Antibody Fv design against a MerR family transcriptional regulator

The target, a MerR family regulator from Bacillota, possibly a single domain of it: MTQYTSGQFAKLANATLRTIRYYDKEGLLKPSFVASNGFRFYNDNDLIKLQQILLFKYLGFSLAEIKSMNLNDVDPLTLSNALFVQKKMVEEKIG

The starting antibody Fv: VH: EVQLVESGGGLVQPGGSLRLSCAASGFTLSSNFIHWVRQAPGKGLEWVAYIYAGFGSTSYADSVKGRFTISADTSKNTAYLQMNSLRAEDTAVYYCARLGSISTAINALDYWGQGTLVTVSS VL: DIQMTQSPSSLSASVGDRVTITCRASQSDDETFAWYQQKPGKAPKLLIYSADNLQSGVPSRFSGSRSGTDFTLTISSLQPEDFATYYCQQDDGRTLTFGQGTKVEIK

Computed backbone of the complex, before any changes:
């Protein structure tokens, strides 16, 4: 399973380290592994979660609202919610 | 052995275009970040852009946004910098460099090419 | 948006001297902070990553440290091959910023 440093993880998602650090601090997205030197690592599942968070943020959801969605427990019903948000994103871009 | 070789530099008039190439060997481009960093004569280093070739994730310095486009062809293990609307201040040696591989967890530019000179002069 | 001030811009030193170069960063993040050495006509070479980790093949006379927002590169006993320009670099996740450079010259 591929593990990314915080810097690599931010670059893959086109986000800032400040955002990644903030999401960890607020419990919205925790690293999958913390090394003995304190450096944080994220995996591919974390990248999917981050992309979902950024999508909801783009669509105008507050971070409190996103946190209440419990994205860590993804199932068919949660996937249905993600598709609803993706549809709203397409509608907003079309106008 | 890891190598990066830049090419495509040369003399071009202001407003012109040029495409730089960064040929990678000793590692697979598709799972790595490639950066372009430039250095004007007698000046310091200035970061230009990066690409993660696997997802096509990119970022650009404000000084080049809208004029430069970074891309990659993973079948050729090569990254490119398309430079349009060139200005005198774009005159520099252009280096491509690899952000340390994911397996090493080195978050710094660990391998650099030799550079290619771009001169923008009328 | 990282702002960095590297000092000094140049210095003269003799072989055997202890040399210290400082970068003050507007954002303090050890993980993405690096030091590079560049000799004339050559590409930069990574010396130190993550603020204090020595890159493979770099002599142990080089070291990095941080105090608050001040990052420091130290050369404990300057050697003839160490006369070069040194750059710090930090990364905010989306953009990279280099310091202005410090040229170390023979006295």
């Amino acid at each position: 399973m591929t593990q990314y440093t915080s810097g690599q993880f931010a670059k893959l998602a086109n986000a800032t380290l400040r955002t990644i650090r903030y999401y960890d601090k607020e419990g919205l997205l925790k690293p999958s592994f913390v090394a003995s030197n304190g450096f944080r690592f994220y995996n591919d599942n974390d990248l999917i979660k981050l992309q979902q968070i950024l999508l909801f943020k783009y669509l105008g959801f507050s971070l409190a609202e996103i946190k209440s969605m419990n994205l860590n427990d993804v199932d068919p019903l949660t996937l249905s919610n993600a598709l609803f948000v993706q549809k709203k994103m397409v509608e907003e871009k079309i106008g | 052995e890891v190598q990066l070789v830049e090419s495509g530099g040369g003399l071009v008039q202001p407003g012109g275009s040029l495409r730089l190439s960064c040929a990678a060997s000793g590692f697979t481009l598709s799972s790595n970040f490639i950066h372009w960093v430039r250095q004007a004569p007698g000046k310091g280093l200035e970061w230009v852009a990066y690409i993660y070739a696997g997802f096509g994730s990119t970022s650009y310095a404000d000084s080049v946004k809208g004029r430069f486009t970074i891309s990659a062809d993973t079948s050729k293990n090569t990254a490119y910098l398309q430079m349009n609307s060139l200005r005198a201040e774009d005159t520099a040696v252009y280096y491509c460099a690899r952000l340390g591989s994911i397996s090493t967890a080195i978050n710094a530019l660990d391998y650099w090419g030799q550079g290619t000179l771009v001169t923008v002069s009328s | 948006d990282i702002q960095m001030t590297q000092s000094p811009s140049s210095l003269s030193a003799s072989v055997g001297d202890r040399v210290t170069i400082t970068c003050r960063a507007s954002q303090s993040d050890d993980e993405t902070f690096a030091w590079y050495q560049q000799k004339p006509g050559k590409a930069p070479k990574l010396l130190i990553y993550s603020a204090d980790n020595l890159q493979s093949g770099v002599p142990s006379r080089f070291s990095g440290s941080r105090s608050g927002t001040d990052f420091t590169l130290t050369i404990s006993s300057l050697q003839p091959e160490d006369f070069a320009t040194y750059y710090c670099q930090q990364d905010d996740g989306r953009t990279l910023t280099f310091g202005q450079g410090t040229k170390v010259e023979i006295k």

The site spans the target's first helices and loops (M1 to R21), a strand (G38 to R40) and a distant helix (L83 to I94). It offers positively charged K11 and R21 alongside hydrophobic L12, L17 and F39. Numbering runs sequentially along each chain; binder residues are marked heavy or light, and unmarked residues are the target's.

All structures and binding effects here are computed, not measured. Each candidate is built from and compared with the reference, the best design so far.

Do heavy L99R and light D29E make the binder less effective? Yes, far less, by prediction, and no reliable pose emerges. Heavy L99 rests against K11, while light D29 forms a salt bridge with R21. Glutamate keeps that negative charge, so the likelier culprit is a positive arginine beside the target's lysine.

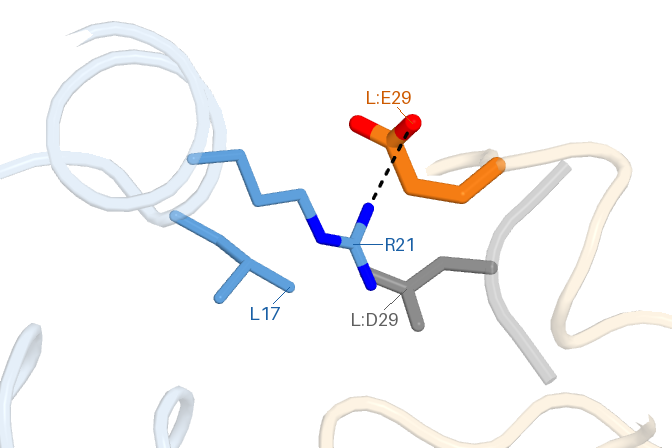
Light D29E near L17 and R21, with the old side chain gray, the new one orange and target residues blue. Throughout, dashed lines are the polar contacts of just the one model drawn; the discussion ignores those that don't recur across predictions.

What's the verdict on heavy I102S with light G93D? Unfavorable: much weaker predicted binding, with no dependable placement. Heavy I102 packs against T2 and Y4, and serine offers less hydrophobic surface. Light G93 skims K11, A15 and L17, where an added side chain may lack room. Either edit could be responsible.

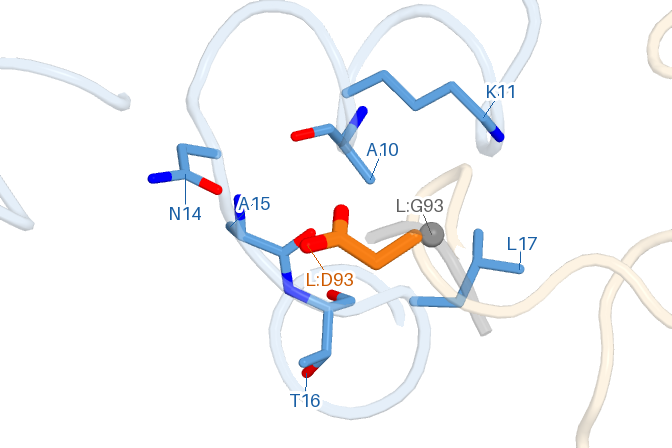
Light G93D beside A10, K11 and N14 to L17.

Do light D91Q and light R94Y make the association less stable? Yes, it is predicted to be far less stable, and the pose becomes uncertain. Neutral glutamine cannot keep light D91's salt bridge to K11, a plausible cause. Tyrosine also puts a rigid ring where light R94 lies along N14, A15 and T16.

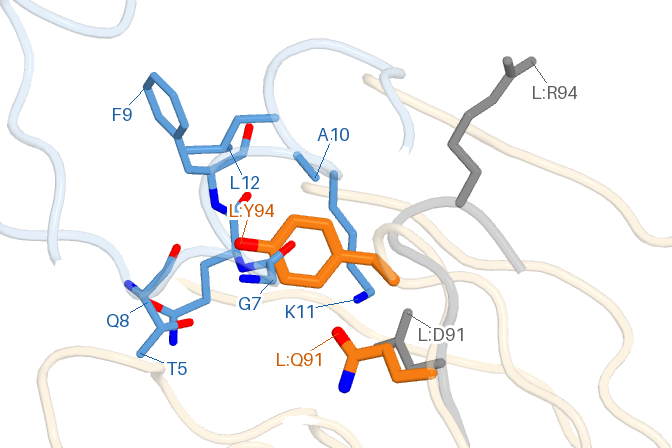
Light R94Y and light D91Q, with T5 and G7 to L12.

Briefly, what do heavy S57T and light D29E do to binding? They improve it in the model. Threonine keeps serine's hydrogen bond to the L12 backbone and adds packing on L12, probably through its methyl group. The longer glutamate keeps the R21 salt bridge while packing against L17 and R21. Light E31 and light G93 also gain backbone hydrogen bonds, to G7 and K11 respectively.

The edits share the credit, and both enter the reference. Light D29E's presence here strengthens the suspicion against heavy L99R.

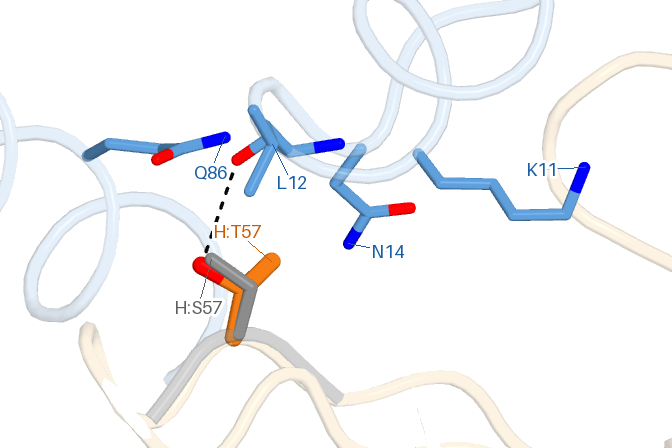
Heavy S57T near K11, L12, N14 and Q86.

Are heavy S103N and heavy N107D neutral for binding? Yes, about neutral as computed. Heavy 103, previously without a steady partner, hydrogen bonds to the Q3 backbone. Heavy D107 keeps asparagine's T5 contacts and adds a G7 backbone bond and a K11 salt bridge. Light E31 loses its hold on S6 and G7, perhaps cancelling those gains. The reference stands.

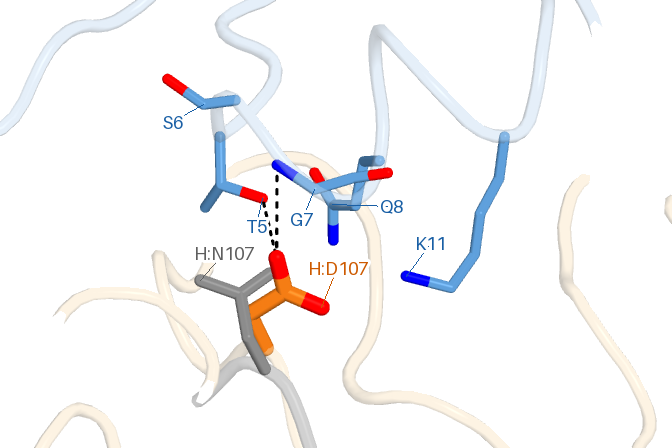
Heavy N107D among T5 to Q8 and K11.

Would heavy L99W, together with heavy S103N and heavy N107D, help or hurt? Help, the model predicts. Since the other two edits were neutral as a pair, tryptophan appears to make the difference. Like leucine it packs on K11, but its broad ring may better cover the lysine's hydrocarbon stem.

Heavy S101 gains a backbone hydrogen bond to Q8. Heavy D107 binds T5 and G7 without the salt bridge, heavy N103 has no steady partner, and light E31 again releases S6 and G7. All three edits join the reference.

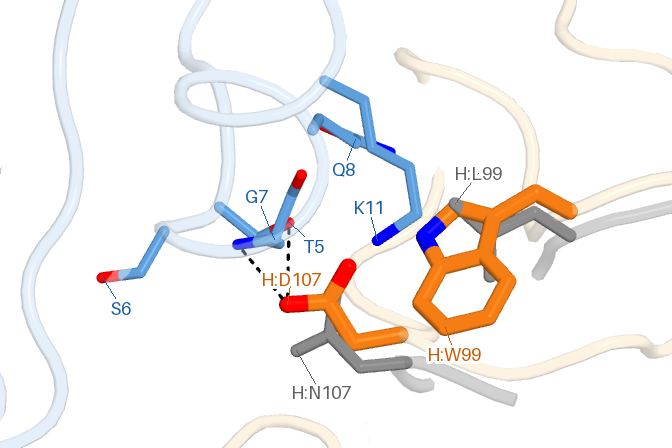
Heavy N107D and heavy L99W, with T5 to Q8 and K11.

Do light D92M and light G93W make the binder less effective? Yes, much less in the prediction, which settles on no credible pose. Light D92 bonds to L17 backbone to backbone, something methionine could in principle preserve. Tryptophan in place of the neighboring glycine may crowd this close approach.

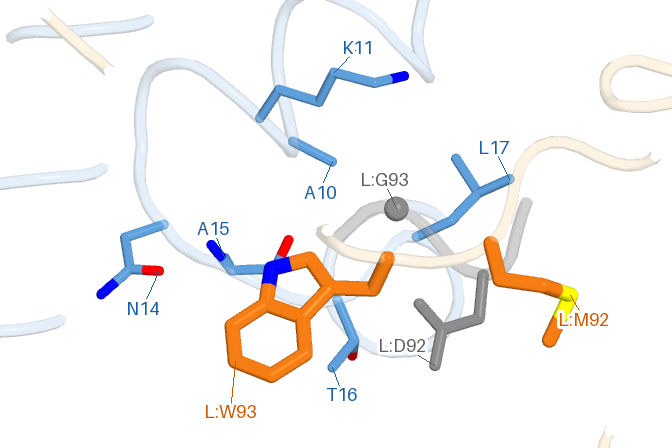
Light G93W and light D92M beside A10, K11 and N14 to L17.

What's the verdict on heavy S59L with light D91T? Unfavorable: modelled binding is far weaker and the placement unreliable. Heavy S59 only grazes N14, whereas light D91 pairs with K11. Losing that charge pair is the more obvious explanation, though leucine's bulk could contribute.

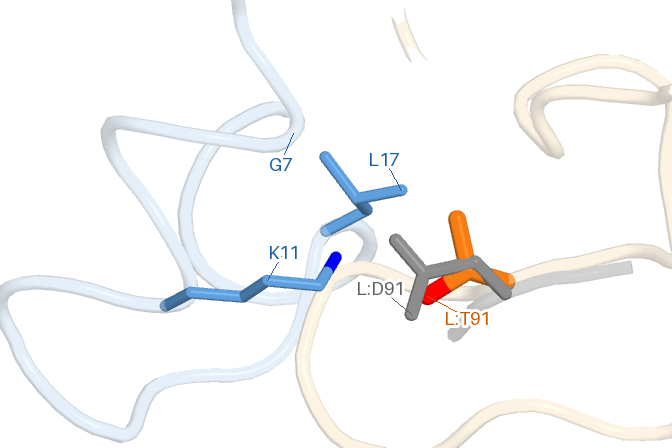
Light D91T near G7, K11 and L17.

Do heavy I102A, heavy I106E and light G93R destabilize the association? Yes, severely, by prediction, leaving no trustworthy pose. Alanine trims the side chain that packs on Y4 and Q8, glutamate adds charge where heavy I106 brushes Q8, and arginine brings bulk and positive charge near K11. Their effects cannot be separated.

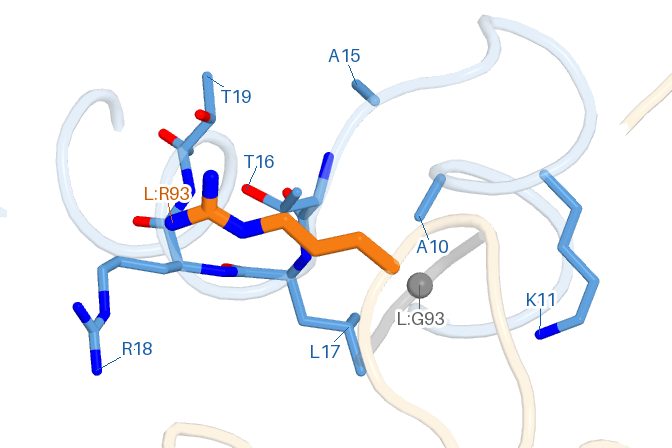
Light G93R beside A10, K11 and A15 to T19.

Briefly, how do heavy I106V, light Q27M and light D91L affect binding? They greatly impair it in the model, and the pose is unresolved. Heavy I106 and light Q27 make only glancing contact, with Q8 and R18 respectively. Suspicion falls again on light 91, where leucine cannot balance K11's charge.

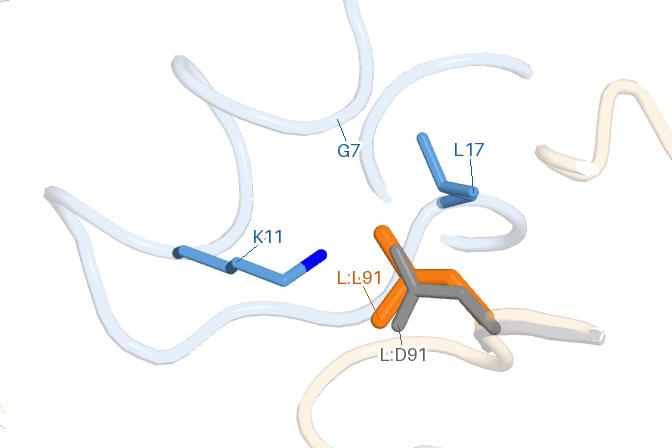
Light D91L near G7, K11 and L17.

Are heavy Y52S and heavy I102T a neutral change? Yes, predicted binding is about the same, so the reference stays. Serine gives up most of tyrosine's packing on L12, suggesting that ring is dispensable here. Threonine packs on T2 and Y4 where isoleucine met Y4 and Q8. Its branched shape may preserve something that serine and alanine lack.

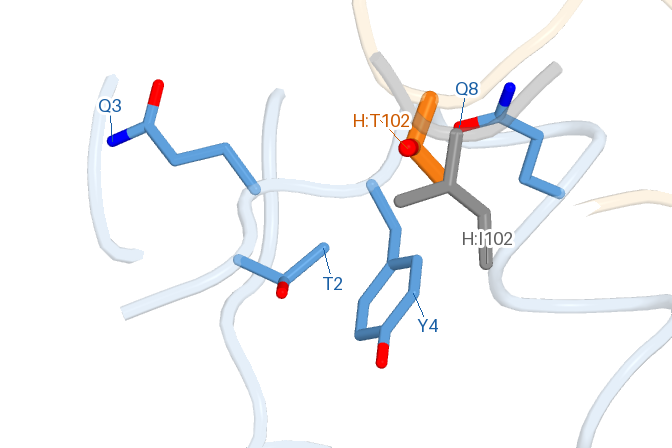
Heavy I102T near T2, Q3, Y4 and Q8.

Would heavy T57L with light D92M help or hurt? Hurt, and heavily, as computed; no convincing pose remains. Heavy T57 hydrogen bonds to the L12 backbone and packs on L12 and N14, and leucine has no hydroxyl for that bond. Light D92M, at the L17 backbone contact, has now featured in two steep losses, so it is also suspect.

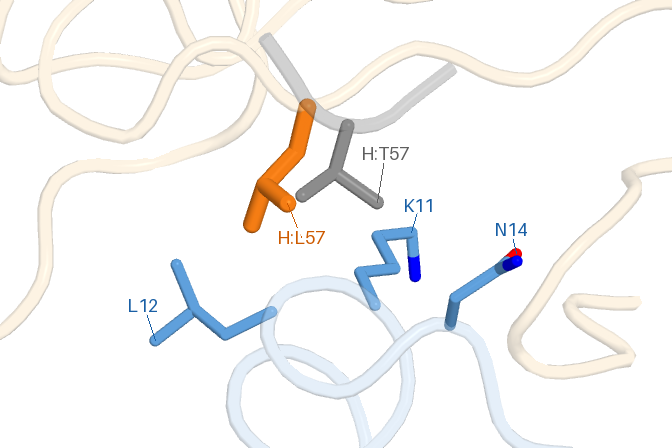
Heavy T57L near K11, L12 and N14.

Do light G93R and light R94S make the binder less effective? Yes, far less according to the model, which cannot place it firmly. Arginine may again crowd the glycine's spot by K11, while serine is probably too short to reproduce light R94's packing along N14 to T16.

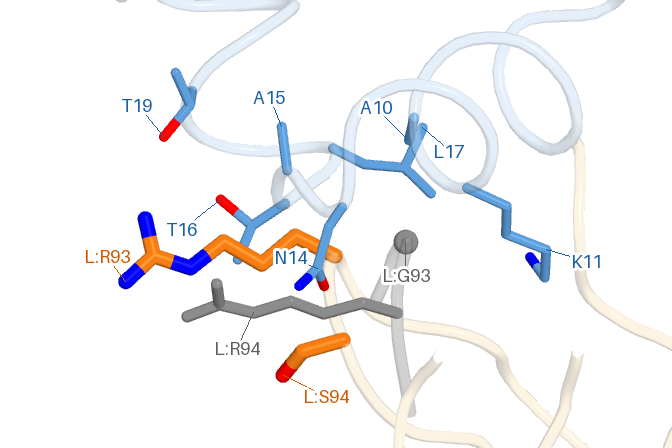
Light G93R and light R94S beside A10, K11, N14 to L17 and T19.

What's the verdict on heavy T104S with light R94I? Favorable: stronger predicted binding. Isoleucine covers N14, A15 and T16 as arginine did, suggesting that this position needs packing more than charge. Heavy 104 stays peripheral, grazing T5 as well as Q8.

Elsewhere, heavy T58 gains a backbone bond to N14, heavy D107 bonds to the Q8 backbone, and heavy F55 shifts from L47 to L83. Neither edit is isolated, and both pass into the reference.

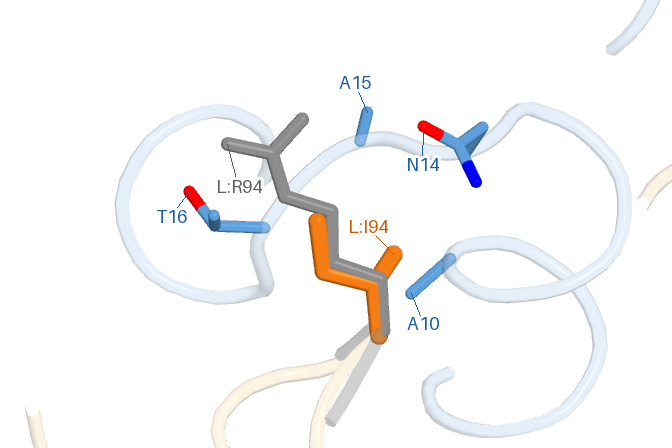
Light R94I near A10, N14, A15 and T16.

Do heavy Y50F, light D30L and light L96V make the association less stable? Yes, much less, by prediction. Phenylalanine lacks the hydroxyl for heavy Y50's bond to the K11 backbone, and it packs on T5 instead of K11. Light 30 loses its packing on F39, and light 96 its faint touch on K11.

Heavy H35, heavy T57 and heavy D107 also lose contacts, although light E31 gains a salt bridge with R21. The missing hydroxyl may have let the interface slip, but the other edits could share the blame.

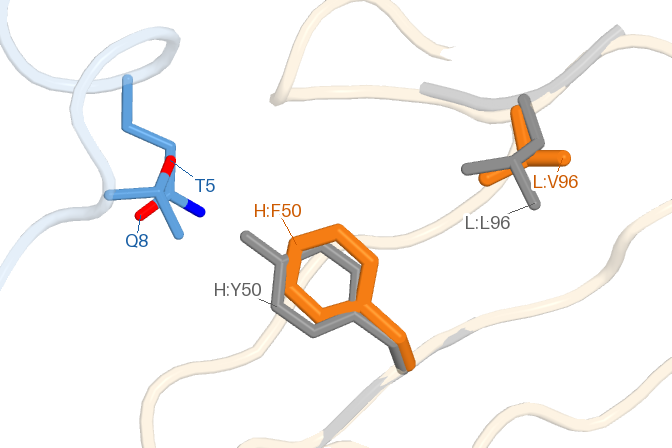
Heavy Y50F and light L96V, with T5 and Q8.

Briefly, what do heavy T57S, heavy W99D and light E31I do to binding? They sharply impair it in the model, with no secure pose. Serine made the L12 backbone bond in the starting design, so it is the least likely cause. Aspartate removes the ring against K11, while isoleucine cannot make light E31's hydrogen bond to S6 or salt bridge to R40.

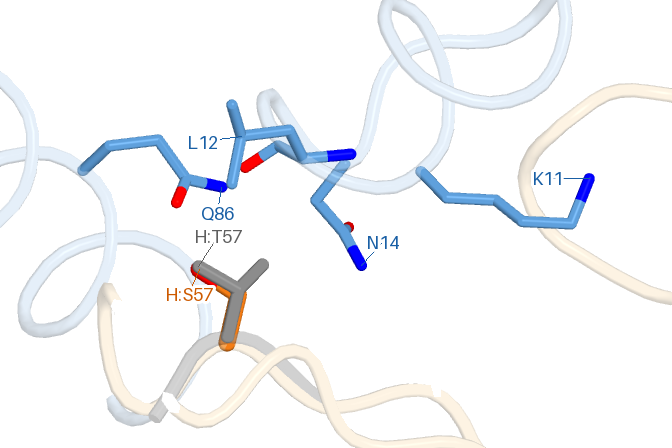
Heavy T57S near K11, L12, N14 and Q86.

The best design overall carries heavy S57T, L99W, S103N, T104S and N107D, with light D29E and R94I. It is predicted to bind far better than the start, with moderate confidence in the modelled interface.

Its sequence: VH: EVQLVESGGGLVQPGGSLRLSCAASGFTLSSNFIHWVRQAPGKGLEWVAYIYAGFGTTSYADSVKGRFTISADTSKNTAYLQMNSLRAEDTAVYYCARWGSINSAIDALDYWGQGTLVTVSS VL: DIQMTQSPSSLSASVGDRVTITCRASQSEDETFAWYQQKPGKAPKLLIYSADNLQSGVPSRFSGSRSGTDFTLTISSLQPEDFATYYCQQDDGITLTFGQGTKVEIK

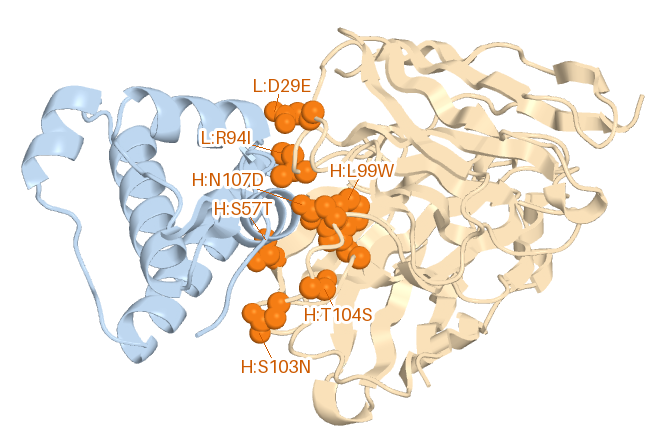
The final complex, with the target pale blue, the binder pale orange and side chains that differ from the start as orange spheres.

So what does this target want? The predictions favor surrounding K11 with an acid at light 91, tryptophan at heavy 99 and tyrosine at heavy 50, whose hydroxyl reaches the target's backbone. They favor acids at light 29 and 31 facing R21 and R40, a small hydroxyl side chain at heavy 57 for L12, and isoleucine at light 94 along N14 to T16. Heavy 102 suits a branched residue against Y4, and heavy 107 an aspartate or asparagine at T5. Light D92 and G93 are best kept for their close backbone approach to L17 and K11.

The predictions argue against neutralizing light 91, adding a side chain at light 93, putting either charge at heavy 99, or removing the hydroxyls at heavy 50 and 57. Each warning comes from combined edits, with the firmest support at light 91 and 93, where several different replacements all accompany large predicted losses.